Student: What is the target, and where does the nanobody sit on it?

Target sequence: MYNEHLNGLQFAWDESKECANRLKHGVSFSEAAAAFNDPHARRFFDSYHSEDEDRFILLGMSSRPRLLVVCHCYREEGRIIRIISARKADAEETQAYHLQRHDA

Starting nanobody: QVQLQESGGGSVQAGGSLTLSCAASGYTSRIAIVGWFRQAPGKENEGVAAINFGDGSTTYADSVKGRFTISRDNAKDTVYLRMNSLKPEDTAIYYCASWTLQRDSSRLKPYWGQGTQVTVSS

Here is the predicted structure of the unmutated complex.
């Protein structure tokens, strides 16, 4: 189990799952954690994958930058964000994100 | 599959108001985001407003901030766009779209309504 702190947020993940995700999707979980700092990120409930625990999806911009879809759940009464998977957003998901764009 | 039906379009004089409705049916429990878009003749499709079904947050294009309000009625699976202080520049076909979670890939896929015409005359 790997732990990382970023801008006051605490993250955790399984190192073997992170490695598999990097091979499959080309996205590290460290990059995925950075997307949680996107002030324009959208978060929503993943009803398909919330059988054993509540799972959530973040649609957010990483620090590289690129738009990611990050599947996660919460541990320790919400103090820890557990990253489960991360991938680049596709064109249709990118459209949803930019619809939510607003000026400063 | 999610099905969307827009209504509420029509003709109004500048300064007037209209409220558009987007009624959702089908697998609505998987809707993540609903947005309103518009397309005027000879122009590109423009995002107008969006609402996140997860936390209720809303966003607006700069051209409509302070004049348009997006809201939802959870009991009826209906999203509204209240349009006040309408201008001739708001004339367009307005579409609603939902980004809905897909079972096998956790992908968001858009589903579009057929559009409703709004005409603002000076």

Tutor: It is a bacterial toxin of the BrnT family. The site spans a strand from Arg42 to Phe45, the loop through His49, and a region from Arg87 to Arg101 that includes a helix. None of these nanobodies has been made or assayed; structures and binding effects alike are predictions. Each trial is compared with the parent, the best design so far. Numbers run sequentially along each chain, with no antibody numbering scheme.

Student: What does threonine in place of Leu101, in the binder's CDR3, do?

Tutor: Predicted binding is weaker. Leucine rests against the target's Tyr48, while threonine only grazes it and its neighbours. A shorter, more polar side chain probably covers this surface less well.

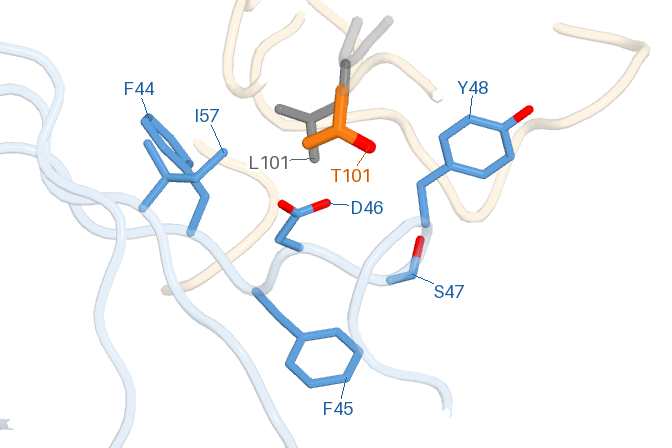
Threonine in place of Leu101 near the target's Tyr48 and Ile57, with the old side chain gray, the new one orange and target residues blue. Throughout, dashed lines are the polar contacts of just the one model drawn; the text goes by what most predictions agree on, which may be fewer bonds.

Student: And aspartate in place of Arg107, in the same loop?

Tutor: That scores far below the parent. Arginine forms a salt bridge with the target's Asp90; with aspartate, the model finds no reliable pose. The target's Glu92 and Glu93 are also nearby, so a negative charge is probably repelled.

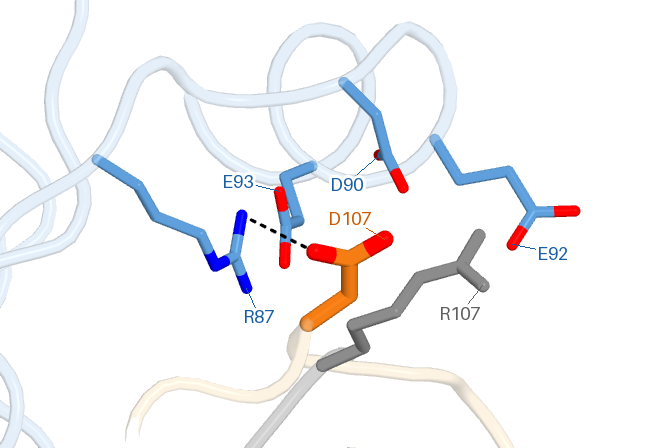
Aspartate in place of Arg107, with the target's Asp90, Glu92 and Glu93.

Student: What about leucine in place of Arg103 together with tryptophan in place of Arg107?

Tutor: This is a much poorer predicted binder. In the parent, Arg103 lies against the target's Tyr48 and Arg107 pairs with Asp90. With both positive charges exchanged for hydrophobic groups, the nanobody cannot be placed with confidence. The trial doesn't separate the two mutations.

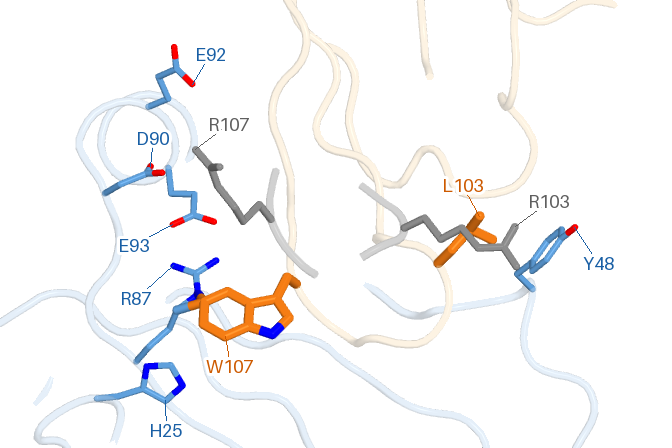
Leucine in place of Arg103 and tryptophan in place of Arg107, with the target's Tyr48 and Asp90.

Student: In CDR1, how does leucine in place of Ile33 fare?

Tutor: It is predicted to strengthen binding and becomes the parent. Isoleucine only skims the target's Arg42, Phe44 and Ala96, whereas leucine nestles against them. Leucine branches farther from the backbone, which may put its bulk within reach. Elsewhere, the binder's Arg30 switches its hydrogen bond from Tyr48 to Ser47, and its Leu108 loses packing against Glu93.

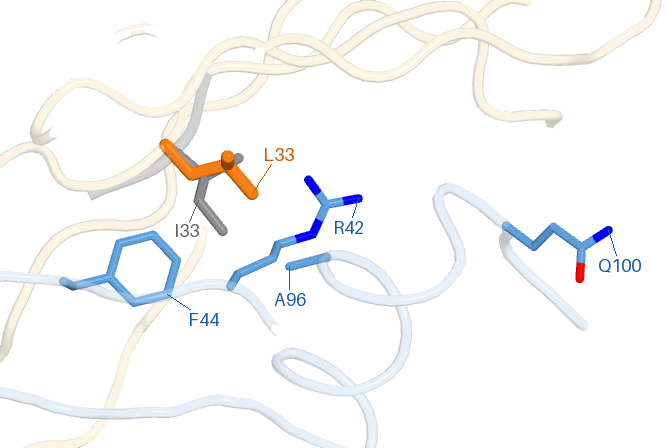
Leucine in place of Ile33, with the target's Arg42, Phe44 and Ala96.

Student: Staying in CDR1, what about glycine in place of Arg30?

Tutor: Predicted binding is about the same, so the parent stays. Arginine hydrogen-bonds to the target's Ser47 and leans on Tyr48, while glycine hardly reaches Tyr48. The binder's Ser106 also loses its hydrogen bond to Asp46. Evidently, visible contacts can be worth little.

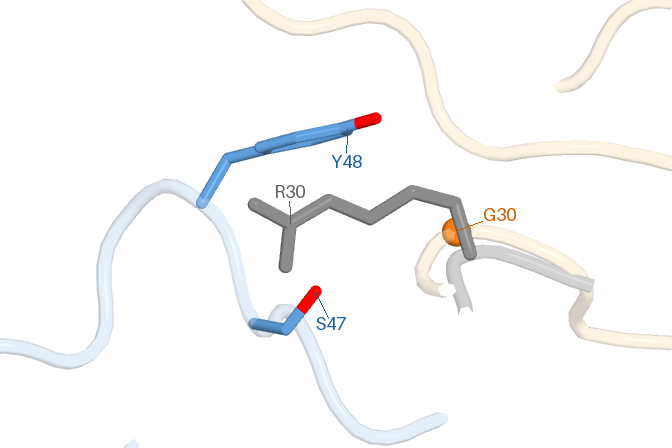
Glycine in place of Arg30, with the target's Ser47 and Tyr48.

Student: And glycine in place of Arg107?

Tutor: The design is less likely to bind, by the model. The salt bridge to the target's Asp90 disappears and the pose shifts. New contacts, including a salt bridge from the binder's Arg30 to Asp46, don't compensate. Since simply removing the side chain hurts, arginine seems to contribute in its own right.

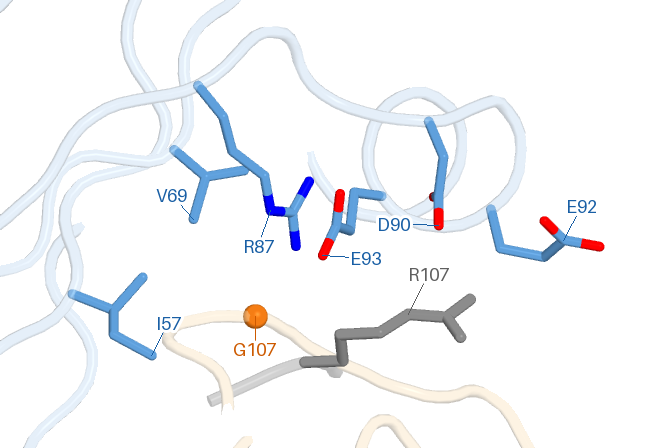
Glycine in place of Arg107, with the target's Arg87, Asp90 and Glu93.

Student: What happens with glycine in place of Arg103?

Tutor: It scores below the parent. Arginine's long side chain lies against the target's Tyr48, but glycine just brushes His49. The binder's Asp104 gains a hydrogen bond to Tyr48, while its Ser106 loses a backbone bond to Arg87. Lost packing and a more flexible CDR3 may both matter.

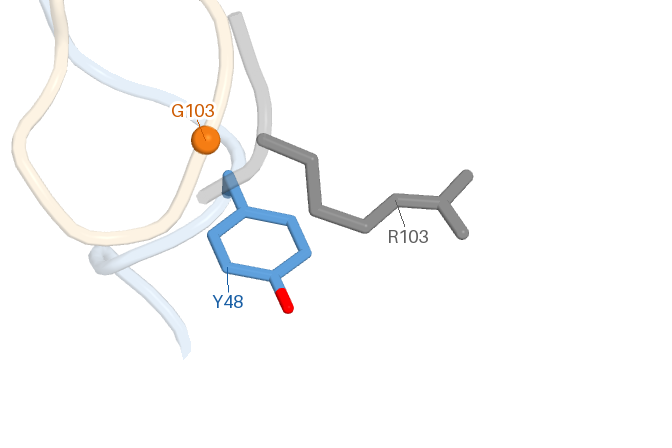
Glycine in place of Arg103, with the target's Tyr48.

Student: Over in CDR2, what does tyrosine in place of Gly54 do?

Tutor: Predicted binding is stronger, and tyrosine is carried forward. Glycine makes no lasting contact, whereas the ring settles against the target's Arg43, Phe44, Phe45 and Phe56. It probably buries an aromatic patch that was going unused.

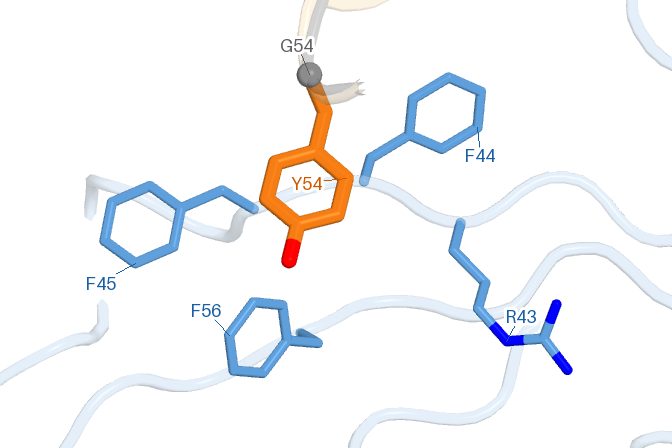
Tyrosine in place of Gly54, with the target's Arg43, Phe44, Phe45 and Phe56.

Student: How about isoleucine in place of Tyr54, with glycine in place of Ser106 in CDR3?

Tutor: The pair is predicted to weaken binding. Isoleucine keeps the target's Phe44 and Phe45 but misses Arg43 and Phe56. Glycine retains the backbone hydrogen bond to Arg87 but gives up serine's bond to Asp46 and its packing against Ile57, which the binder's Leu101 now meets. Either mutation could be responsible.

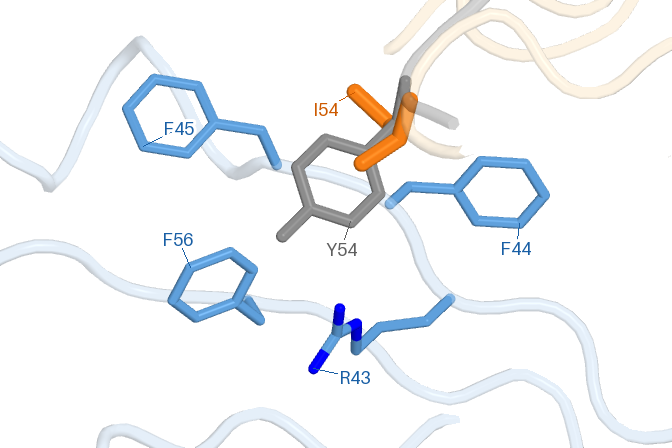
Isoleucine in place of Tyr54, with the target's Arg43, Phe44, Phe45 and Phe56.

Student: And asparagine in place of Ser106?

Tutor: It scores level with the parent, which is kept. Serine's contacts with the target's Asp46, Ile57 and Arg87 fade to glancing ones with asparagine. The contacts don't explain why that costs nothing.

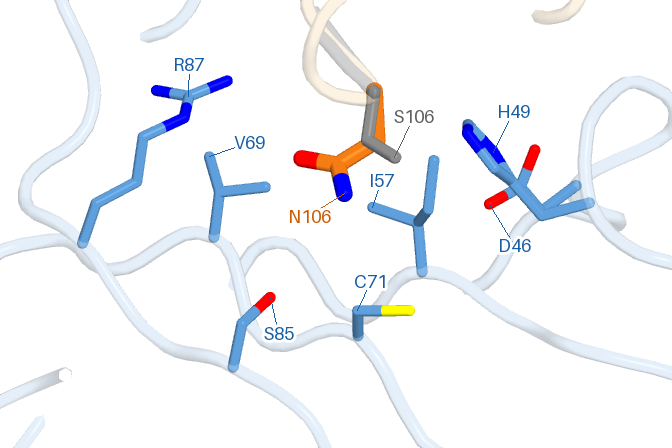
Asparagine in place of Ser106, with the target's Asp46, Ile57 and Arg87.

Student: What about phenylalanine in place of Leu101?

Tutor: There is no real change in predicted binding, and leucine stays. Where leucine meets the target's Tyr48, the ring lies against Phe44, Phe45, Asp46 and Ile57. However, the binder's Thr59 loses its packing on Gln100, and its Ser106 on Ile57, so gains and losses may cancel.

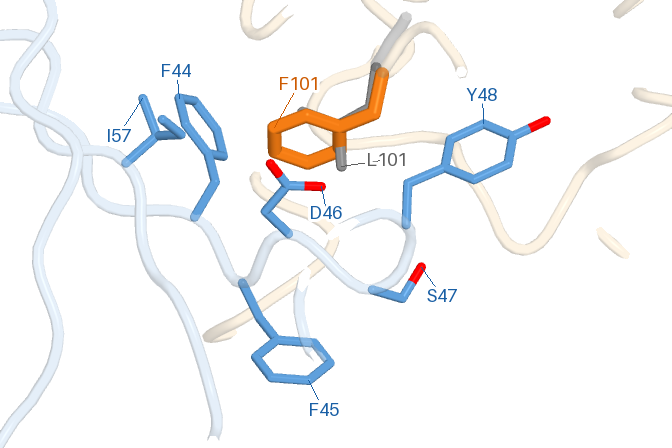
Phenylalanine in place of Leu101, with the target's Phe44, Phe45, Asp46 and Ile57.

Student: What do aspartate in place of Ser105 and leucine in place of Pro110, both in CDR3, do together?

Tutor: They give a better predicted binder, which becomes the parent. Ser105 has no stable contact, but Asp105 hydrogen-bonds through its backbone to the target's Arg87. Leu110 keeps proline's packing against Glu92 and adds a backbone hydrogen bond to it, plausibly because leucine has the amide hydrogen that proline lacks. The binder's Trp112 loses contact with Gln95. Neither mutation can be credited alone.

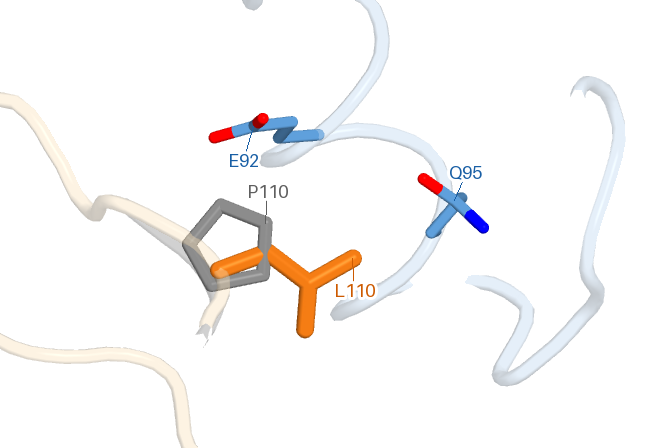
Leucine in place of Pro110, with the target's Glu92 and Gln95.

Student: And glycine in place of Ala50 in CDR2, with glutamine in place of Leu108 in CDR3?

Tutor: Predicted binding is far weaker. Alanine sits against the target's Leu99, which glycine scarcely reaches. Leu108 packs against Phe44 and Glu93 and bonds to Glu93 through its backbone, while glutamine holds no steady contact. The pose moves, bringing the binder's Arg103 near the target's like-charged Arg55. Lost hydrophobic packing is a likely cause, though each mutation's share is unknown.

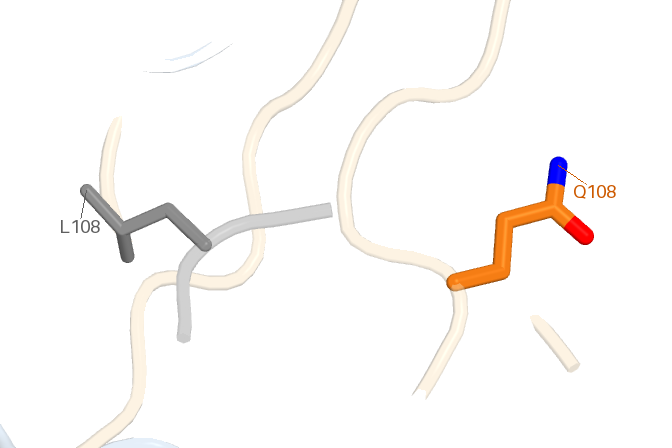
Glutamine in place of Leu108, with the old binder laid onto the new pose and no target residue close enough to draw.

Student: How does lysine in place of Ser29, in CDR1, fare?

Tutor: The design is about as likely to bind, by the model, so serine stays. Neither side chain keeps in touch with the target, and the added charge apparently finds no partner.

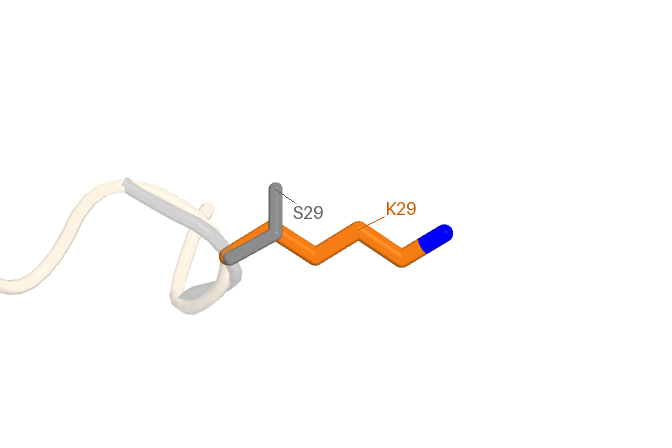
Lysine in place of Ser29, with no target residue close enough to draw.

Student: And lysine in place of Leu101?

Tutor: It is a poorer predicted binder. In this parent, leucine only lightly touches the target from Phe45 to Tyr48, and at Ile57. Lysine adds a hydrogen bond to the backbone of Phe45, but perhaps pays more to partly bury its charge. With threonine and phenylalanine, this suggests the position prefers a sizeable nonpolar group.

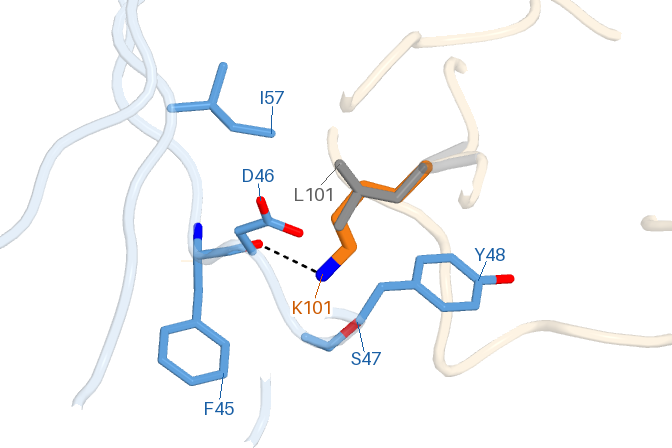
Lysine in place of Leu101, with the target's Phe45, Asp46 and Tyr48.

Student: What about serine in place of Asn52 in CDR2, plus asparagine in place of Ser106?

Tutor: That scores below the parent. Asn52 hydrogen-bonds to the backbone of the target's Arg43 and rests on Phe44; the shorter serine does neither, and the binder's Leu33 also loses Phe44. Asn106 keeps serine's contacts with Asp46, His49 and Ile57, adding Cys71 and Arg87. Asparagine there was neutral in an earlier parent, so suspicion falls on Ser52, though it isn't tried alone.

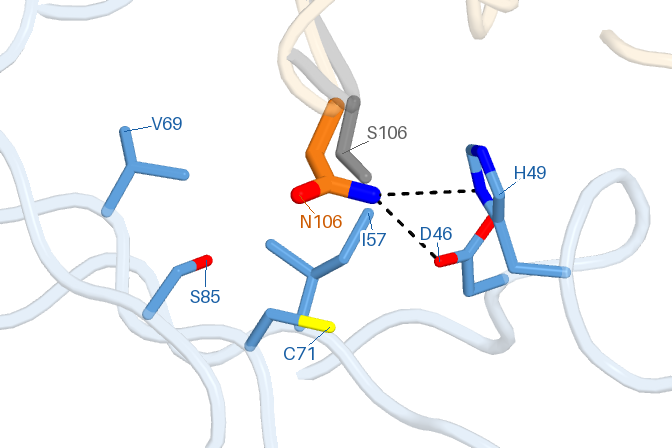
Asparagine in place of Ser106, with the target's Asp46, His49, Ile57 and Cys71.

Student: And isoleucine in place of Leu33?

Tutor: Predicted binding weakens. Isoleucine keeps the target's Phe44 but loses Arg42 and Ala96. The two side chains are isomers, so this reversal again points to shape.

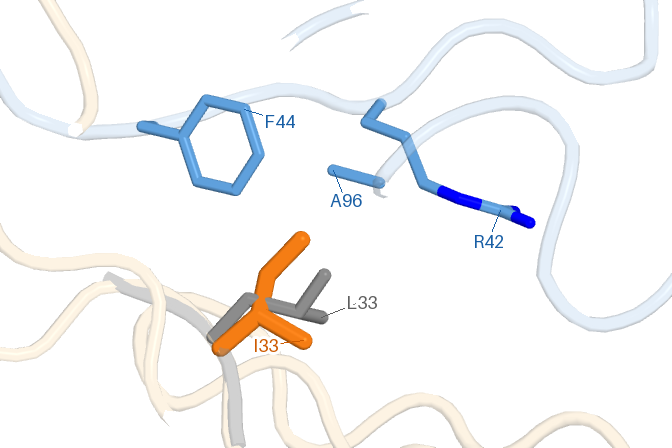
Isoleucine in place of Leu33, with the target's Arg42, Phe44 and Ala96.

Student: Which design is best overall?

Tutor: The one carrying Leu33, Tyr54, Asp105 and Leu110. It scores far above the start, and its interface is predicted with confidence.

Final nanobody: QVQLQESGGGSVQAGGSLTLSCAASGYTSRIALVGWFRQAPGKENEGVAAINFYDGSTTYADSVKGRFTISRDNAKDTVYLRMNSLKPEDTAIYYCASWTLQRDDSRLKLYWGQGTQVTVSS

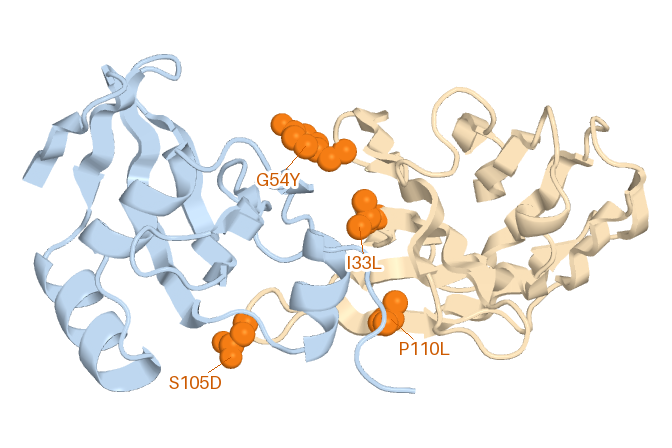
The whole final complex, with the target pale blue, the binder pale orange and side chains that differ from the start as orange spheres.

Student: So what does this target want from a binder?

Tutor: The predictions favor nonpolar packing around the target's Phe44: leucine rather than isoleucine at binder position 33, and tyrosine at 54, reaching Phe45 and Phe56. They favor Arg107 opposite the target's Asp90, Arg103 against Tyr48, and leucine or phenylalanine at 101.

On evidence from paired mutations only, they also favor keeping Ala50, Asn52 and Leu108, and adding Asp105 with Leu110 for backbone bonds to the target's Arg87 and Glu92. The binder's Trp99 lies along the helix but is never varied. Positions 29, 30 and 106 tolerate the single changes tried.

The things to avoid are a negative charge at 107, glycine at 103 or 107, threonine or lysine at 101, and stripping the hydrophobic contacts from 50 and 108 together.